Scientist: How does an antibody grip a surface where greasy side chains lie among charged and polar ones? It has to cover the former without stranding the latter away from water. Our target is a LysM domain-containing protein from a Phycisphaerae bacterium.

Target: MSKQFVIQSRTAGDDGQRLALGTRTEIVRALSKFNTMPEIDGGDILYGPGIKIELPPEEDVQQMLLQIVEEEIAWLPIVRLAKHFDWSVMDIDSGRELQP

Starting Fv: VH: EVQLQESGPSLVKPSQTLSLTCSVTGDSDDEETWSWIRKFPGNKLEYMGYIEDDGYTQYHPSLKSRISITRDTSKNQHYLQLSSVTTEDTATYYCANFGLEYWGEGTLVTVSA VL: DIVLTQSPATLSVTPGDSVSLSCRASQSSLALLHWYQQKSHESPRLLIKYESDLVSGIPSRFSGSGSGTDFTLSINSVETEDFGMYFCQQNFFNRRTFGGGTKLEIK

Predicted structure:
Amino acid sequence: MSKQFVIQSRTAGDDGQRLALGTRTEIVRALSKFNTMPEIDGGDILYGPGIKIELPPEEDVQQMLLQIVEEEIAWLPIVRLAKHFDWSVMDIDSGRELQP
Amino acid sequence: EVQLQESGPSLVKPSQTLSLTCSVTGDSDDEETWSWIRKFPGNKLEYMGYIEDDGYTQYHPSLKSRISITRDTSKNQHYLQLSSVTTEDTATYYCANFGLEYWGEGTLVTVSA
Amino acid sequence: DIVLTQSPATLSVTPGDSVSLSCRASQSSLALLHWYQQKSHESPRLLIKYESDLVSGIPSRFSGSGSGTDFTLSINSVETEDFGMYFCQQNFFNRRTFGGGTKLEIK
């Protein structure tokens, strides 16, 4: 299992392409409620319990990068986020989706 | 160990559809997502896109209007279609796993009148 | 997307020389960088994952280093089997990009 995952929408459009997760502002606000926030206002890297999440430059966020920083504590926050937001969490190496 | 092999026509006329098959053999149980990549003359590599086990795809933005990646799980095969080709689509085409560790041998496709 | 710029385009060396190949990313990211070798008439071969992790079966004379935007593949004591193309590759999220390559050739 790699240290990095891609967070993406579980929902796809008619063309088989996954939909956006939301706007950058919506996502930052939502993640702040899960103790996951940037160190500086407007920062692209959000720091959470045992994890980092990087936002892409686009305002309509298609995917986010999740990095495990402390494996011993990261699993519970990851499962909570995936379940709460109904997000797909895909291993960046294998392309396998985590099953909560 | 996973083994991949591309197959299909090596010559395609402009405006036609390029169609290739990737056949996967060996121990592929841990592989669920499959990639297509091409290498242009001059050694430029371009990642074209991938297909997930459940059929979801993601494509390079410049190809999005012309590309289709599909799969037949029962045959352990996946397919590339690229429509409206021009001579600029001449390249060696590879299939690979998602992690880009296992690559097919590649097949040269020439687009010529 | 991240543009990966490799330099030099061509590097001519004698077997036994030690060399360094450069890859520069257009911006910093958590995305991790990988290195591939491609010899004539062969498919790309993964050498280094995650900037510095040597892939099983790859000789220890290969090593990777770097951070931020500047990355290096090093080959200690080049052997005749090492000549060919070298590419860096990065997964900017799931948007996969390759560098333009460095040709390692015999002097």

Colleague: The structures and effects I describe come from a structural model: plausible predictions, but unmeasured. Numbering is sequential along each chain. Binder residues carry VH or VL, and all others are the target's.

Scientist: VL Phe93 rests against Gln63, Met64 and Leu65. Would ordering VL Phe93Ile give me a better binder?

Colleague: Yes, a better one is predicted, and it becomes the current lead. Isoleucine keeps those contacts and adds Pro56, while VH Asp29 gains a backbone hydrogen bond to Arg96. A branched chain may fit this patch better than a flat ring.

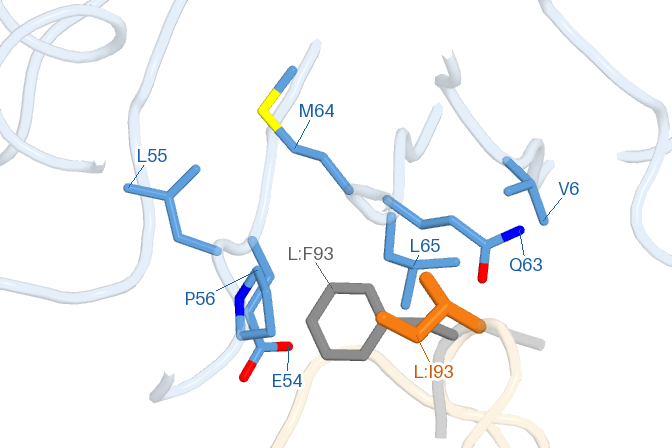
VL Phe93Ile near Pro56, Gln63, Met64 and Leu65, with the old side chain gray, the new one orange and target residues blue. These views use one predicted model apiece and draw its polar contacts as dashes; the text goes by what most predictions agree on, which may be fewer bonds.

Scientist: VH Tyr56 lies against Ala12 and Arg18. Briefly: VH Tyr56Phe and binding?

Colleague: No real effect is predicted, so the current lead stays. Phenylalanine touches both residues too, suggesting the hydroxyl is dispensable, though the VH Asp29 bond goes.

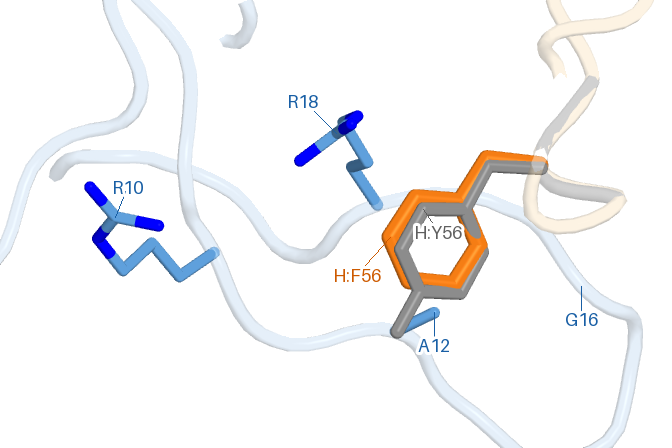
VH Tyr56Phe beside Ala12 and Arg18.

Scientist: VL Leu30 nestles among Ile45, Lys52, Glu54 and Gln67, its backbone hydrogen-bonding to Gln4 and Glu54. What's the binding verdict on VL Leu30Phe?

Colleague: Unfavorable: much weaker predicted binding. The ring keeps those contacts and adds Ile53 and Leu65, so contacts alone don't explain it. Perhaps it crowds the site.

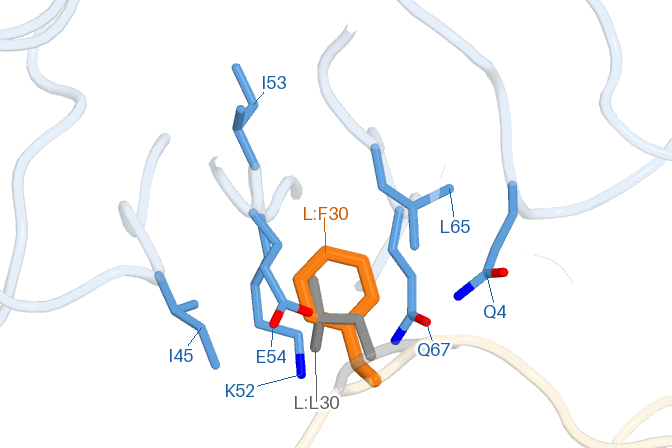
VL Leu30Phe among Ile45, Lys52, Glu54 and Gln67.

Scientist: Besides that leucine, VL Phe92 touches Glu54, Pro56 and Leu65, and VL Arg96 hydrogen-bonds to Ile92's backbone. What's the verdict on VL Leu30Ser/Phe92Tyr/Arg96Tyr?

Colleague: Unfavorable, with far weaker binding expected. VL Ser30 trades packing for hydrogen bonds to Glu54 and Gln67. VL Tyr92 touches Glu54 and Pro57 and bonds to Leu55's backbone, while VL Tyr96 finds no steady partner. Lost nonpolar packing, including on Leu65, may outweigh the new bonds, but no single mutation can be blamed.

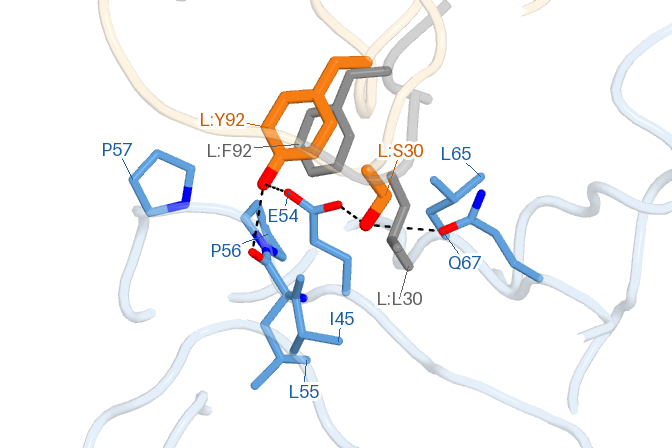
VL Leu30Ser/Phe92Tyr near Glu54, Leu55, Pro57 and Gln67.

Scientist: VH Phe98 covers Met90, Ile92, Ser94 and Gly95, and VL Arg95 forms a salt bridge with Glu58. Would VH Phe98His with VL Phe92Tyr/Arg95Leu give me a better binder?

Colleague: No, a far worse one is predicted. The design has no reliable placement on the target, so its contacts can't be read. Making a packed ring more polar and removing a charge pair could both contribute.

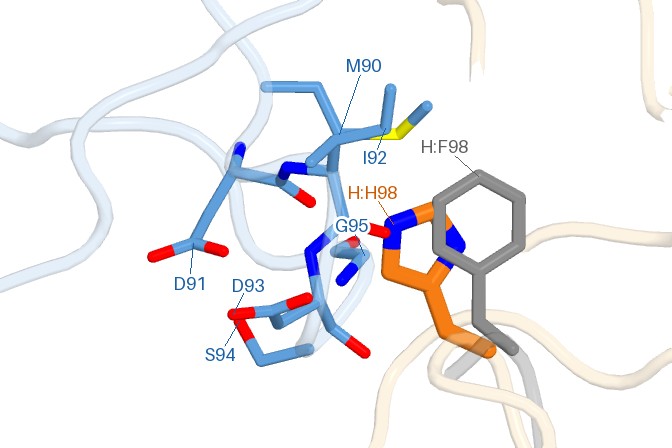
VH Phe98His, overlaid on the earlier design's pose, near Met90, Ile92 and Gly95.

Scientist: Back to the tyrosine against Ala12 and Arg18. VH Tyr56Asp and binding?

Colleague: Greatly impairs it, in the model. Aspartate makes no lasting contact despite the prospect of pairing with Arg18, and neighboring VH Thr57 loses its hydrogen bonds to Gln17. The position seems to need packing surface more than an opposite charge.

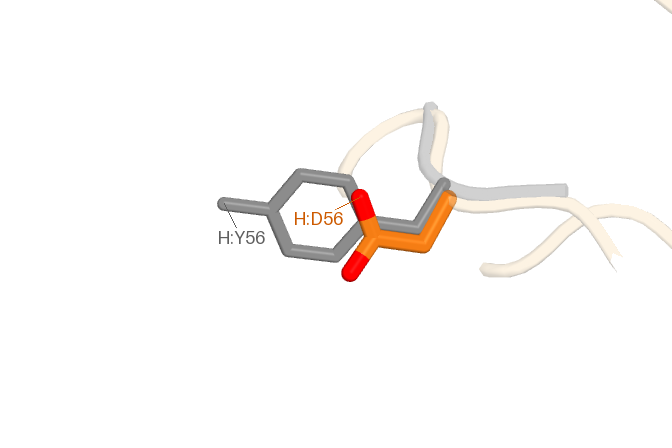
VH Tyr56Asp, with the old binder overlaid on the new pose and no target residue within drawing range.

Scientist: VH Glu31 grazes Ser94, VL Ser28 grazes Glu54, and VL Leu32 leans on Gln4. What's the binding verdict on VH Glu31Ser with VL Ser28Asn/Leu32Pro?

Colleague: Unfavorable: much weaker computed binding. VH Ser31 hydrogen-bonds to Arg96, VL Asn28 stays peripheral, and VL Pro32 touches Gln4 and Ile92. VH Asp29 swaps its backbone bond to Arg96 for a salt bridge, while VL Lys49 loses its bridge to Asp93. Proline may strain the loop, though it isn't tested alone.

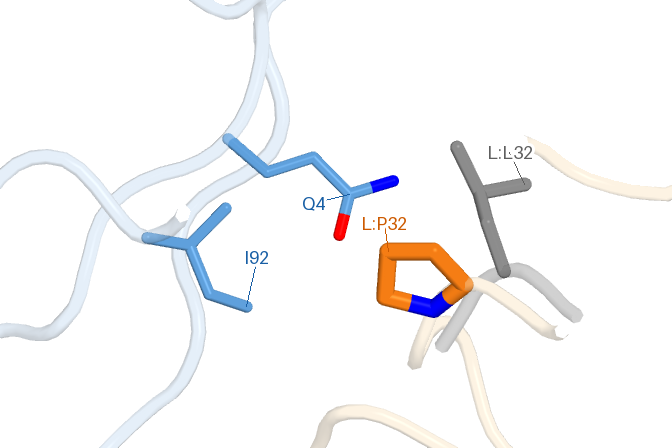
VL Leu32Pro beside Gln4 and Ile92.

Scientist: VH Glu32 lies against Arg96 and pairs with its charge. What's the verdict on VH Glu32Ser/Tyr56Ile with VL Leu32Tyr, which also changes the residues facing Ala12, Arg18 and Gln4?

Colleague: Favorable: predicted binding improves, making this the current lead. VH Ser32 gives up the salt bridge, VH Ile56 keeps Ala12 and Arg18, and VL Tyr32 keeps Gln4. VL Tyr50 now reaches Met1. Better fit may compensate for the lost charge pairing, but the credit can't be divided.

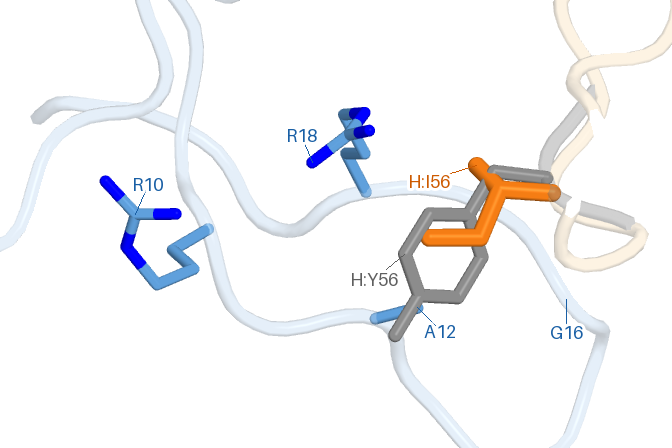
VH Tyr56Ile beside Ala12 and Arg18.

Scientist: VL Arg95 still pairs with Glu58. Would ordering VL Arg95His give me a better binder than I have now?

Colleague: No, an equivalent one is expected, so arginine stays. Histidine hydrogen-bonds to Glu58, which apparently serves about as well as the salt bridge.

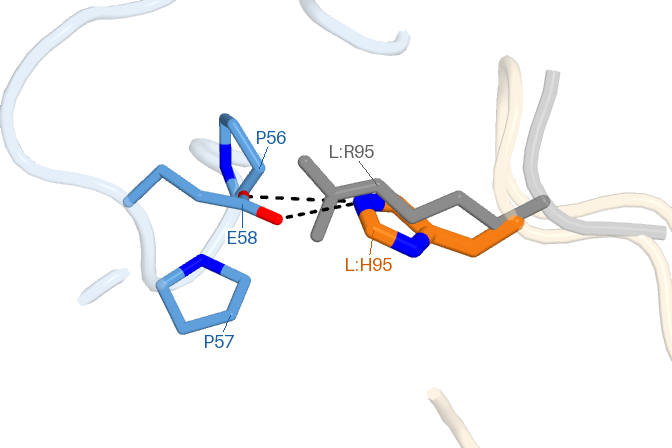
VL Arg95His near Pro56, Pro57 and Glu58.

Scientist: VL Leu30 sits by Ile45 and Lys52, VL Tyr32 by Gln4, and VL Ile93 by Pro56 and Gln63 through Leu65. Briefly: VL Leu30Phe/Tyr32Arg/Ile93Val and binding?

Colleague: Impairs it, by prediction. VL Phe30 again adds contacts, and VL Arg32 keeps Gln4. VL Val93 touches Val6, Gln63 and Ile92, leaving Pro56, Met64 and Leu65. Phenylalanine is a suspect given its earlier result, but the shorter valine may also matter.

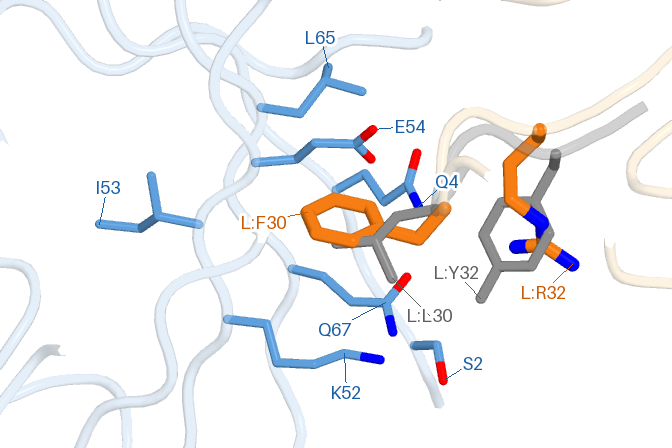
VL Leu30Phe/Tyr32Arg near Gln4, Lys52, Glu54 and Gln67.

Scientist: For that same leucine between Ile45, Lys52, Glu54 and Gln67, what's the binding verdict on VL Leu30Tyr?

Colleague: Unfavorable: weaker modelled binding. Tyrosine keeps the backbone bonds and hydrogen-bonds to Lys52, but stops packing against Glu54. Both rings fare worse than leucine, suggesting that shape matters more here than added contacts.

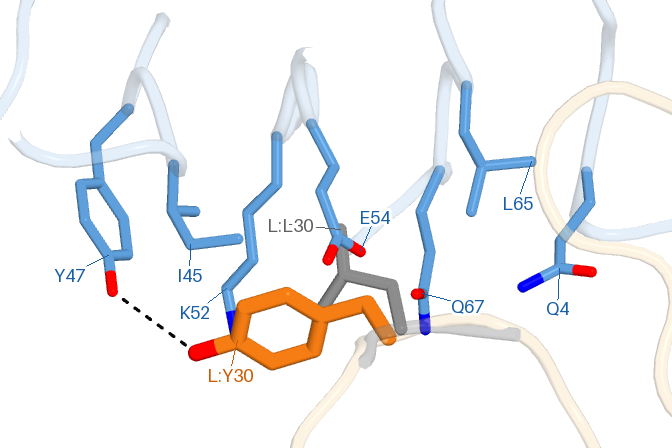
VL Leu30Tyr among Ile45, Lys52, Glu54 and Gln67.

Scientist: VH Tyr59 rests on Gln17 and VL Tyr32 on Gln4, while VL Ala31 skims Gln4, Glu54 and Leu65. What's the verdict on VH Tyr59Phe with VL Ala31Val/Tyr32Pro?

Colleague: Unfavorable, with weaker binding predicted. VH Phe59 keeps Gln17, VL Val31 remains marginal, and VL Pro32 touches Gln4 and Ile92. However, VL Phe92 loses Glu54 and Leu65, and VL Tyr50 loses Met1. The altered VL loop may unsettle its neighbors.

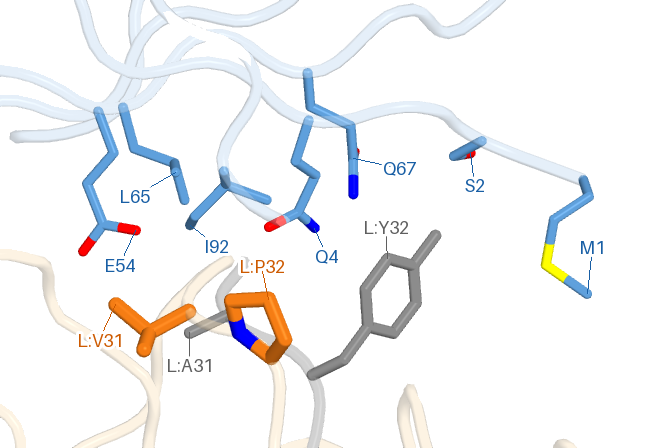
VL Ala31Val/Tyr32Pro near Gln4, Glu54, Leu65 and Ile92.

Scientist: VH Ser32 brushes Gly95 and Arg96. VH Tyr50 bonds to Gln63 and, like VH Phe98, covers Met90. Would VH Ser32Ala/Tyr50Thr/Phe98Tyr give me a better binder?

Colleague: No, an equivalent one is predicted, and the current lead stands. VH Thr50 loses steady contact, but VH Ala32 makes a backbone bond with Ser94, VH Tyr98 adds Asp93, and VH Gln58 bonds to Gln8 and Gln63. Gains and losses may cancel.

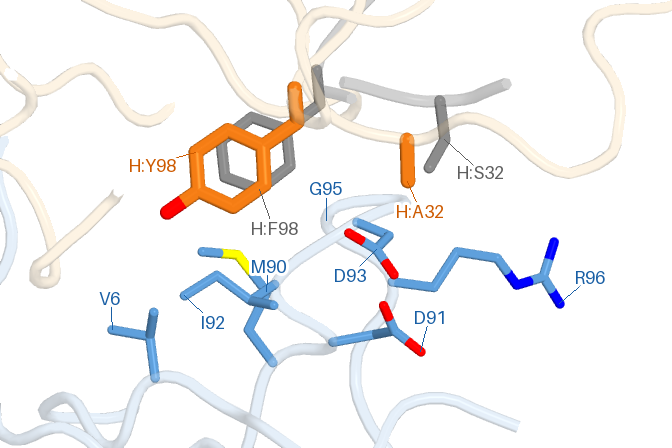
VH Ser32Ala/Phe98Tyr near Met90, Ile92, Asp93 and Arg96.

Scientist: VL Ala31 only just reaches Gln4, Glu54 and Leu65. VL Ala31Phe and binding?

Colleague: No real computed effect, so alanine stays. The ring merely grazes Leu65, probably burying little surface. VL Leu30 picks up Leu65, while hydrogen bonds elsewhere to Gln8 and Gln63 disappear.

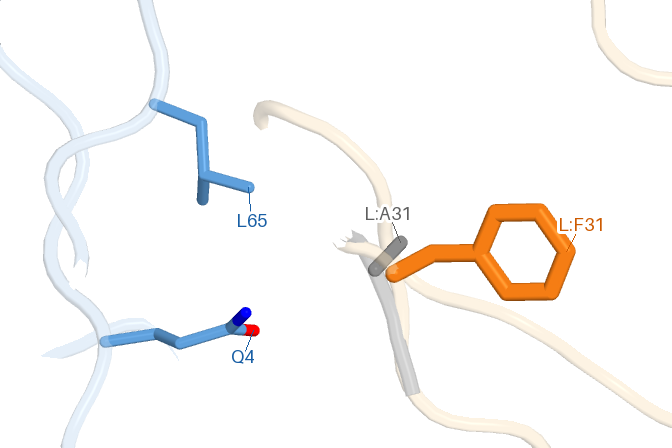
VL Ala31Phe beside Gln4 and Leu65.

Scientist: VH Glu52 bonds to Gln8, forms a salt bridge with Arg18 and touches Met90. VL Ser29 and VL Asp53 lightly brush Glu54 and Met1, respectively. What's the binding verdict on VH Glu52Ser with VL Ser29Pro/Asp53Gly?

Colleague: Unfavorable: far weaker predicted binding, with a shifted pose. VH Ser52 scarcely reaches Arg18, neither new VL residue holds a contact, and VH Tyr50 loses Gln63 and Met90. Losing the glutamate's network is a plausible cause, though proline and glycine could also reshape their loops.

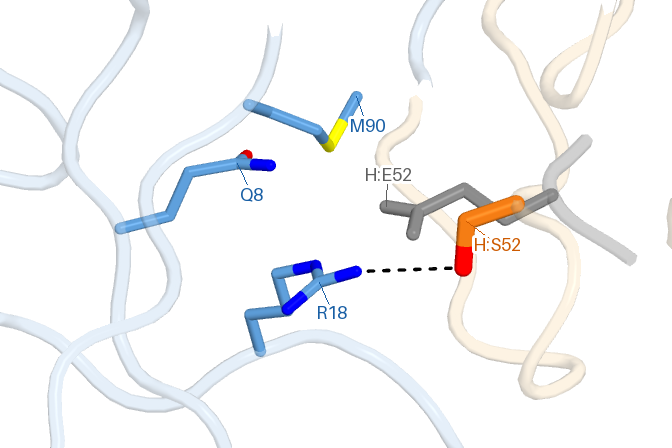
VH Glu52Ser near Gln8, Arg18 and Met90.

Scientist: Which design comes out best overall?

Colleague: The one carrying VH Glu32Ser/Tyr56Ile and VL Leu32Tyr/Phe93Ile. It is predicted to bind better than the start, with a confidently modelled interface.

Its sequence: VH: EVQLQESGPSLVKPSQTLSLTCSVTGDSDDESTWSWIRKFPGNKLEYMGYIEDDGITQYHPSLKSRISITRDTSKNQHYLQLSSVTTEDTATYYCANFGLEYWGEGTLVTVSA VL: DIVLTQSPATLSVTPGDSVSLSCRASQSSLAYLHWYQQKSHESPRLLIKYESDLVSGIPSRFSGSGSGTDFTLSINSVETEDFGMYFCQQNFINRRTFGGGTKLEIK

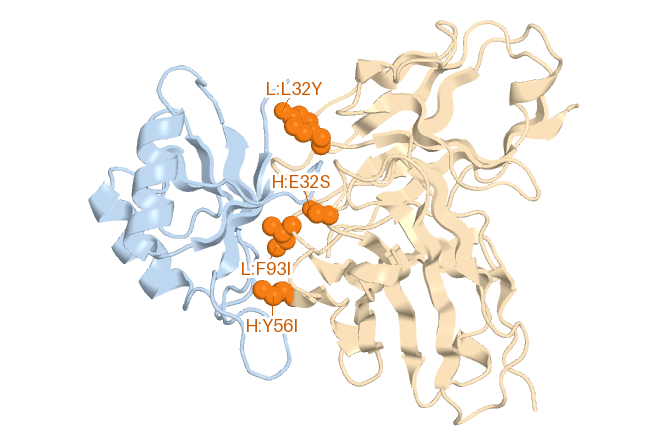
The final complex, with the target pale blue, the binder pale orange and side chains that differ from the start as orange spheres.

Scientist: So what does this target want from a binder?

Colleague: The predictions favor branched nonpolar side chains at two sites: VL Leu30 by Ile45 and Lys52, and VL Ile93 by Pro56 and Leu65. VH position 56 accepts a ring or isoleucine against Ala12 and Arg18, and VL position 95 accepts arginine or histidine opposite Glu58. The best design also retains aromatic VH Phe98 over Met90 and Ile92, VL Phe92 over Pro56, and acidic VH Glu52 between Gln8 and Arg18, although these are only changed in combinations.

The predictions argue against rings at VL position 30, aspartate at VH position 56 and, less certainly, prolines in the first VL loop. Extra contacts alone are a poor guide to better predicted binding.